# Reshaping a nanobody interface with an Actinoplanes PCC domain

The starting design was a 112-residue nanobody set against a PCC domain-containing protein from Actinoplanes, possibly one domain of a longer chain. Structures and effects on binding here are a model's presumably reasonable estimates, and none was measured.

Target sequence: MDIESDGSRIFVRVDRGEDVVATVRLAVERLDLSAAVVTSGVGMVQAAELGSAAGGGKRSFPGLLDLSSLSGSVLRRHGTQVARLQAVLNDARNRTVGGRLIAARCHGVVGVLLAAVDLSMDVSEPPR

Starting binder: EVQLVESGGGLVQAGGSLRLSCVASGIIIEFFPLAWYRQPPGNERDWVATIDRGKTRYADSVKGRFTVSRDNAKNTLYLQMNSLEPEDTATYYCWDYQLEIWGQGTLVTVSS

Co-folded model of the target and the binder:
Amino acid sequence: MDIESDGSRIFVRVDRGEDVVATVRLAVERLDLSAAVVTSGVGMVQAAELGSAAGGGKRSFPGLLDLSSLSGSVLRRHGTQVARLQAVLNDARNRTVGGRLIAARCHGVVGVLLAAVDLSMDVSEPPR
Amino acid sequence: EVQLVESGGGLVQAGGSLRLSCVASGIIIEFFPLAWYRQPPGNERDWVATIDRGKTRYADSVKGRFTVSRDNAKNTLYLQMNSLEPEDTATYYCWDYQLEIWGQGTLVTVSS
């Protein structure tokens, strides 16, 4: 992972073999941010796992997918960075899948753009 | 299907110990931040402990008495509770921050 920051804009390079979600969480942790908004993510991934809004399950995609959109938040909660990210991915036939990104392994390079957000709260409680 | 199932709750005297388990199925817990919460009777859920990539954090009320741990081979989260007090009486839940799911809960009752 590499991080470049101008204070409020943050670019994270995810390297081959690294998990995208875990790397974004680690980047926010290293910058000691209470919150960040993910605005863009682009690159090739493998072994993507997407959560379902309906039915509560997850789906696994073992092959290569082209990550074309990544958005969401990383909030600090009891000292732990919690990511909630939504992704759009395309396969080799340009079929599109989307959902909450649980995990995806970087195949080559994934670039993720974040903005730091100044929140005075440390905790977002889970829904009941 | 993805599930978290707590067990190990029960009735214990003050000063006693219990170990709670949370078995995950349908997910690999190693890479996700996991937490224990508790809900005392008639109250809201309170955070107890979190484990994230080997880092552990605890609520002030349980520091030094409770230990969170994880066995990745068994896909199981644990909470070791020592020196239990009546104020620890609650239903204990595990939580997966990444999938945003709760377990069903296990009741712990600490008698004076």

Residues are numbered sequentially along each chain, not by an antibody convention.

The binder's CDR2 lay against the target's G79 and T80 and formed salt bridges with R25 and E29 on a helix. CDR1 touched target R25, K58, T80 and I102. CDR3 hydrogen-bonded to the target strand carrying R100 and L101, while framework aromatics met target H78, P126 and P127. Each trial altered the template, meaning the best design so far, and was compared with it.

## Trial 1

Q98E was predicted to impair binding severely. The CDR3 glutamine had packed against target I102 and hydrogen-bonded to R100 and the backbone of L101, whereas the variant could not be placed reliably. Glutamate has a similar shape but lacks the amide hydrogen donor, which the target backbone may have needed.

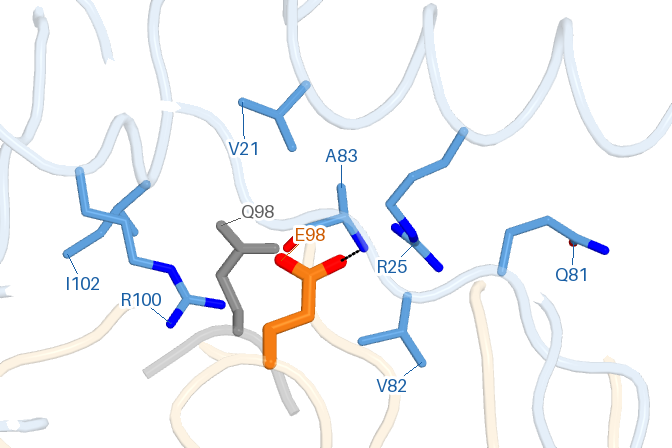
Q98E is shown near target R25, R100 and I102, with the old side chain gray, the new one orange and target residues blue. These views use one predicted model apiece and draw its polar contacts as dashes; some don't hold up in repeat predictions, and the text doesn't count them.

## Trial 2

The predicted effect of L99F was strongly negative. This CDR3 leucine had rested on target I102, its backbone bonded to target R100. With phenylalanine the binding position became uncertain, perhaps because the rigid ring did not fit.

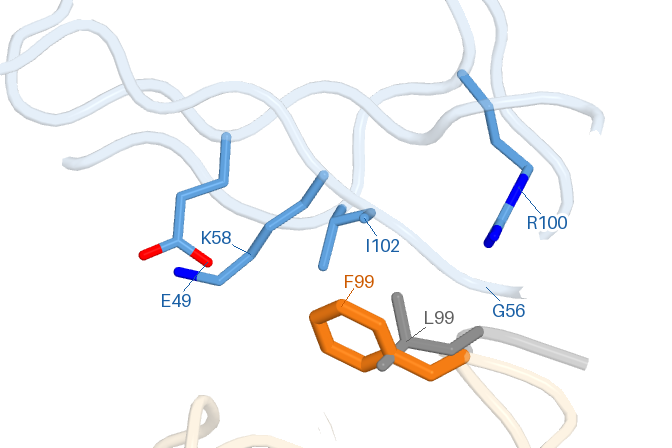
L99F is shown with target K58, R100 and I102.

## Trial 3

R53Q and R57K, both in CDR2, gave a design far inferior by the score. Binder R53 had formed a salt bridge with target E29, and binder R57 had packed on target G79 and bonded to its backbone. No dependable complex emerged, and this trial alone could not apportion the loss.

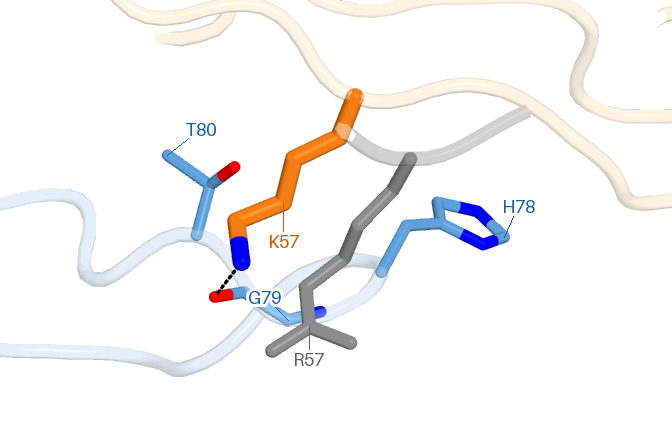
R57K is shown beside target H78, G79 and T80.

## Trial 4

F32L left predicted binding about the same, and the template was retained. The CDR1 phenylalanine had touched target I102, but the smaller leucine found no steady partner. Hydrogen bonds from binder R57 to target G79 and binder Q98 to target L101 also disappeared. These losses did not explain the neutral outcome.

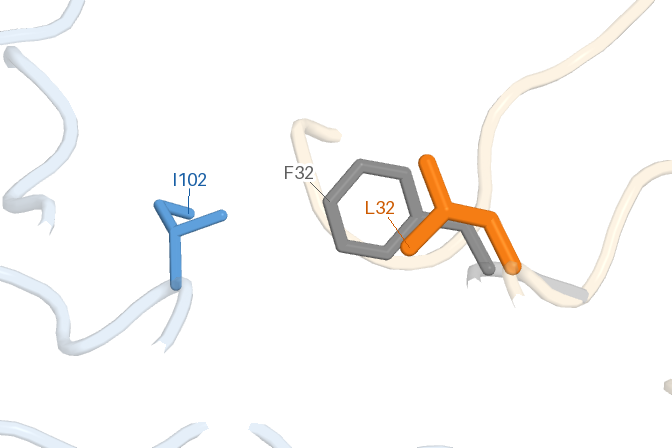
F32L is shown next to target I102.

## Trial 5

With D52F and R53K, the binder was predicted to bind far more weakly. In CDR2, D52 had paired with target R25 and packed on T80, while R53 had paired with target E29. The variant had no trustworthy placement. Lysine kept the positive charge, making the lost aspartate a plausible but unisolated cause.

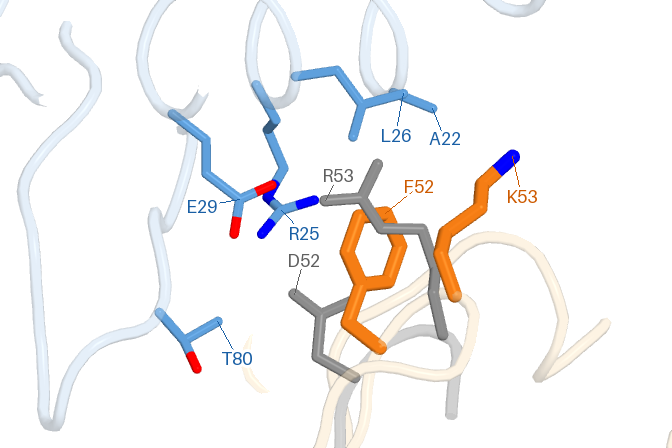
D52F and R53K are shown among target R25, L26, E29 and T80.

## Trial 6

Combining F32Y and D52L had a strongly negative predicted effect. Tyrosine added a hydroxyl to the ring that had met target I102, and leucine removed the charge that had paired with target R25. The complex was too uncertain to reveal what either did.

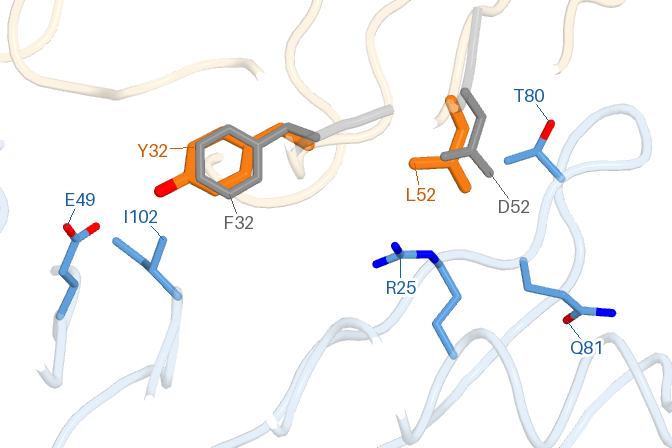
D52L and F32Y are shown with target R25, T80 and I102.

## Trial 7

R53Q alone was predicted to impair binding, though less severely than with R57K. The arginine had bridged to target E29 despite lying near the like-charged R25. Neutral glutamine yielded no reliable arrangement, possibly because it gave up that bridge without supplying a replacement.

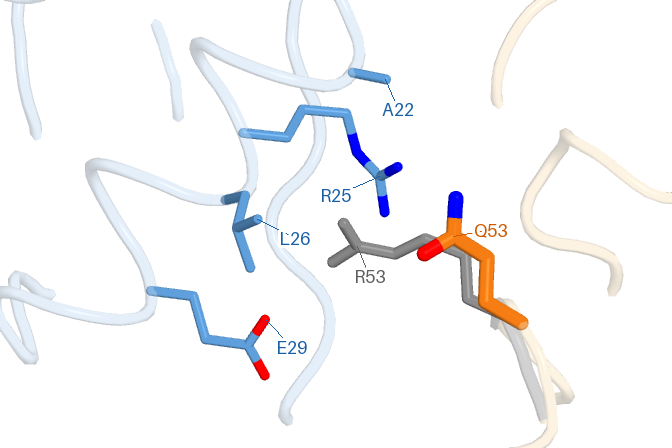
R53Q is shown facing target A22, R25, L26 and E29.

## Trial 8

D52K was far inferior to the template by the score. It put a positive side chain where aspartate had paired with target R25. Repulsion was a likely contributor, although the model could not settle on a complex.

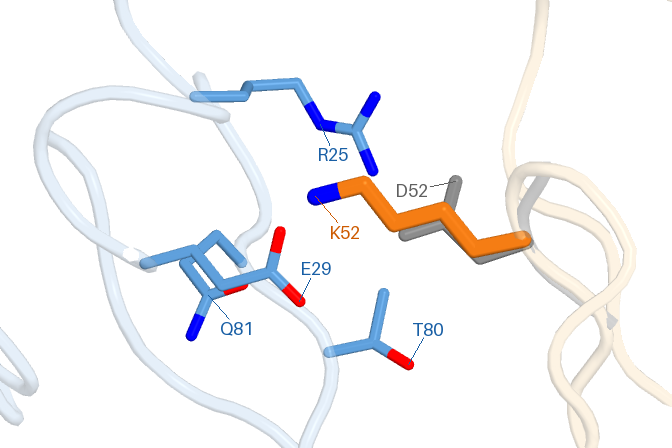
D52K is shown near target R25, E29 and T80, with the variant laid onto the earlier design's pose.

## Trial 9

Together, R53D and Y97F were predicted to weaken binding greatly. The first put an acid where arginine had paired with the acidic target E29. The second removed the hydroxyl from a CDR3 ring that had packed on target R77 and V82. Charge repulsion was plausible, but the placement was unreliable and neither substitution was tested alone.

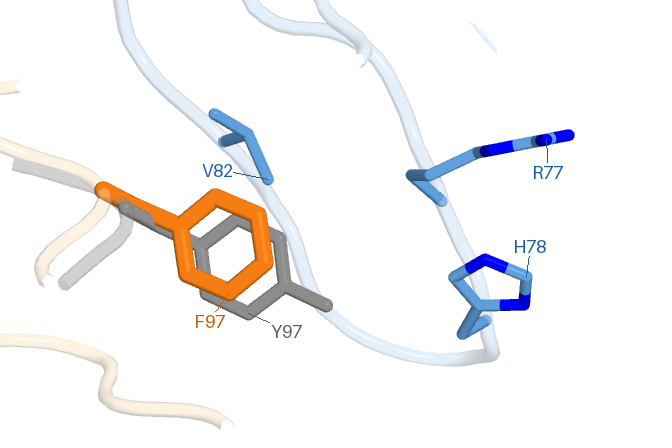
Y97F is shown with target R77, H78 and V82.

## Trial 10

R53Y was roughly level with the template by the score and was not carried forward. Tyrosine gave up the salt bridge to target E29 and the proximity of like charges at R25, packing instead on target L26. Binder F31 gained a backbone hydrogen bond to target R25, while binder D52 came near the like-charged E29. The new contacts may have supplied compensation that glutamine could not.

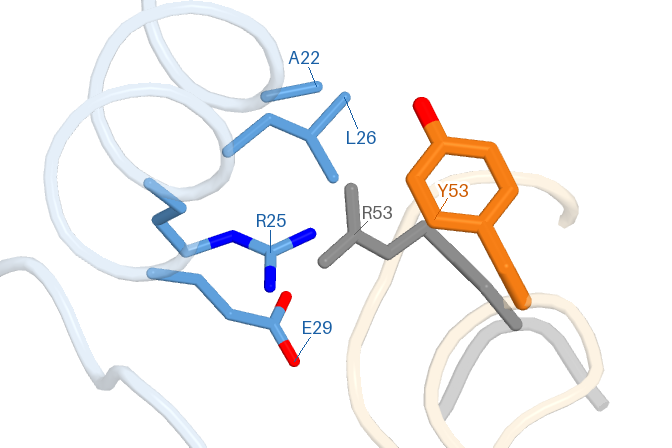
R53Y is shown against target A22, R25, L26 and E29.

## Trial 11

The P33A variant was predicted to bind more weakly. The CDR1 proline had packed on target R25 and T80, which alanine only grazed. Binder T50 also lost contact with T80, and binder Q98 lost its bond to target L101. Proline probably both filled this space and steadied the loop.

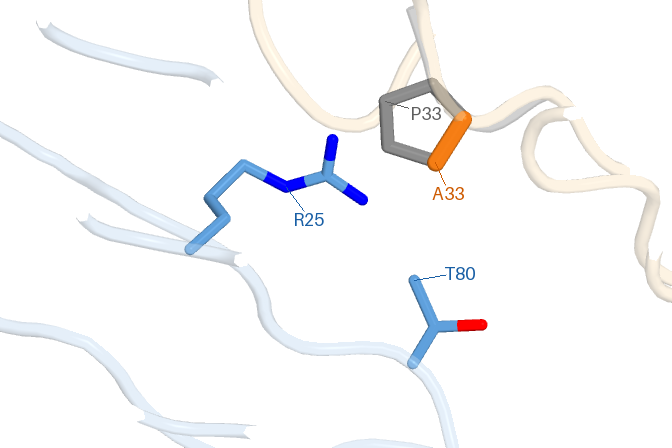
P33A is shown beside target R25 and T80.

## Trial 12

On its own, D52L had a large negative predicted effect and left the binder without a credible placement. Leucine branches like aspartate but cannot form its salt bridge with target R25. This substitution could therefore have accounted for trial 6 without any harm from F32Y.

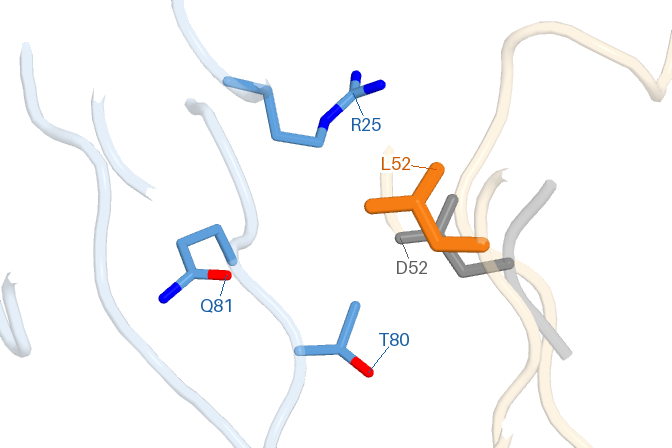
D52L is shown with target R25, T80 and Q81.

## Trial 13

D52E was predicted to impair binding greatly, and its complex was uncertain. Glutamate preserved the negative charge but added a methylene group. The site between target R25 and T80 thus appeared to require aspartate's short reach as well as its charge.

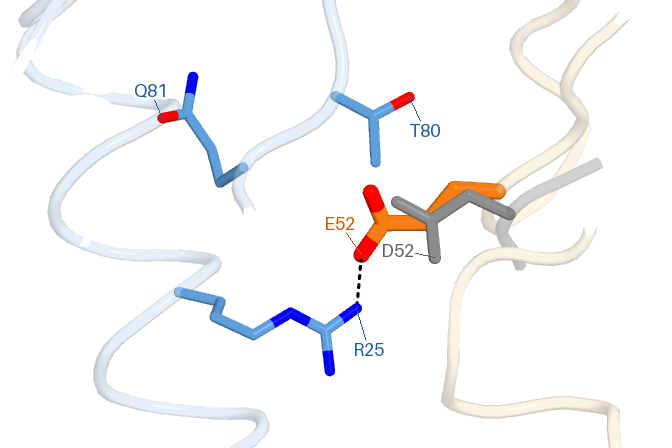
D52E is shown near target R25, T80 and Q81.

## Trial 14

R57H was predicted to improve binding and entered the template. Histidine still packed on target G79 but lacked arginine's hydrogen bond to its backbone, so that bond was apparently dispensable. A compact ring may have suited this loop, although the contacts did not explain the gain.

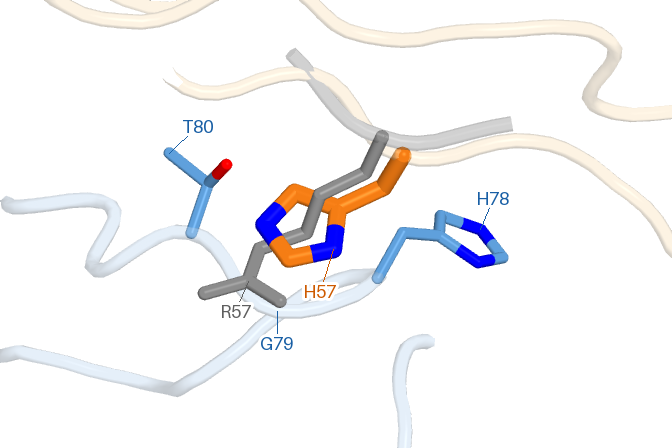
R57H is shown against target H78, G79 and T80.

## Trial 15

I29L was superior by the score and was kept alongside R57H. The CDR1 isoleucine had made no steady target contact, whereas leucine brushed target I102 and A103. Binder W95 also picked up packing on target P127. Such light contact suggested that the benefit might have been partly indirect.

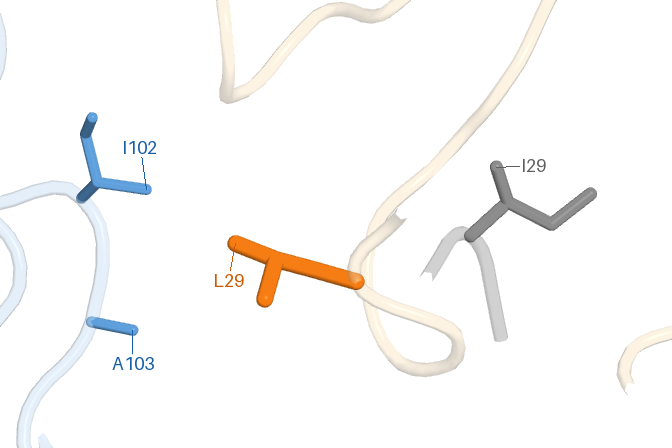
I29L is shown near target I102 and A103, with the old binder laid onto the new pose.

## Trial 16

The predicted effect of L29P with T50L was positive, and both joined the template. Proline gave up leucine's faint target contacts, while the new CDR2 leucine packed on target T80, as threonine had. Binder F32 gained packing on target A103 and binder D52 a hydrogen bond to T80, although binder P33 lost touch with T80. A stiffer CDR1 or a larger nonpolar side chain at position 50 could have helped, but their contributions were not separated.

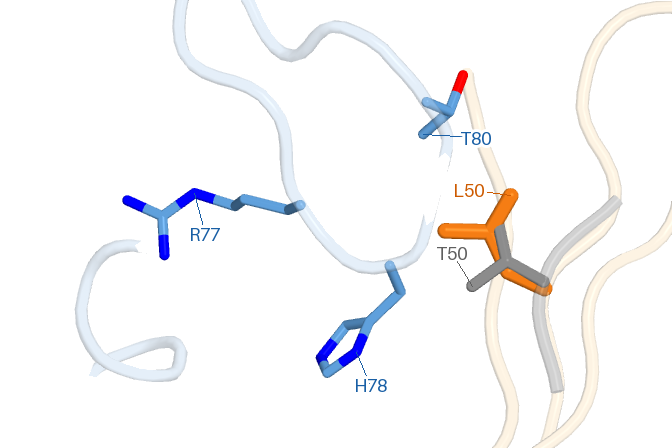
T50L is shown with target R77, H78 and T80.

## Trial 17

P33D with L50V was predicted to bind much more weakly. Aspartate replaced the proline resting on target R25, and valine shortened the side chain against target T80. No reliable complex remained. An acid near R25 did not rescue the pair, though neither substitution could be blamed individually.

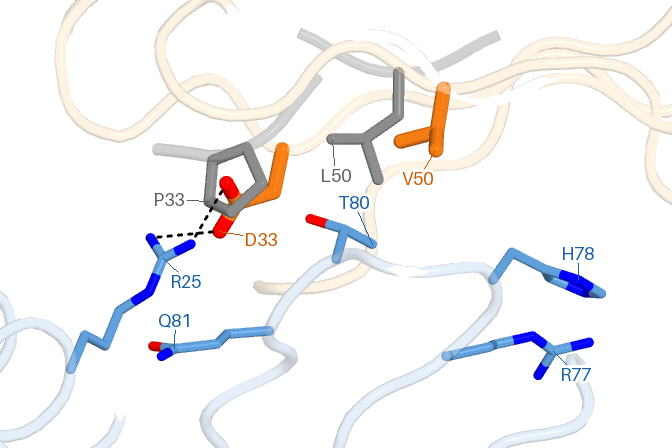
L50V and P33D are shown among target R25, H78 and T80.

## The resulting design

The best design came from trial 16 and differed from the start by I29P, T50L and R57H. It was far superior by the score, and its interface was predicted with confidence.

Final binder: EVQLVESGGGLVQAGGSLRLSCVASGIIPEFFPLAWYRQPPGNERDWVALIDRGKTHYADSVKGRFTVSRDNAKNTLYLQMNSLEPEDTATYYCWDYQLEIWGQGTLVTVSS

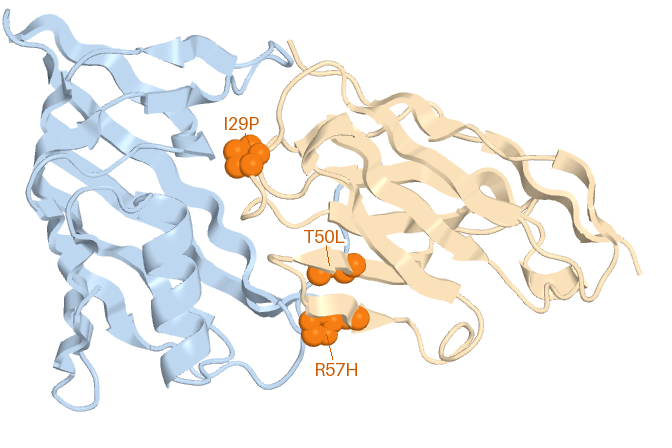
The whole final complex is shown with the target pale blue, the binder pale orange and side chains that differ from the start as orange spheres.

## What the target wants from a binder

Around target R25 and T80, the predictions favored aspartate at binder position 52 and proline at 33. Binder position 53 accepted either arginine, pairing with target E29, or tyrosine, packing on target L26. Histidine was preferred at binder position 57, against target G79. Leucine at 50 and proline at 29 were favored as a pair.

Along the target strand from R100 to I102, the predictions favored neutral glutamine at binder position 98 and leucine at 99, while position 32 tolerated phenylalanine or leucine. Binder K55 and E100 supplied further salt bridges, and binder Y37, W95 and W102 packed on target P126, but these positions were never varied.

The predictions argued against lengthening, neutralizing or reversing the charge of binder D52, and against alanine at 33, glutamine at 53, glutamate at 98 or phenylalanine at 99. Overall, they favored preserving the close fit at these positions and refining the residues around them.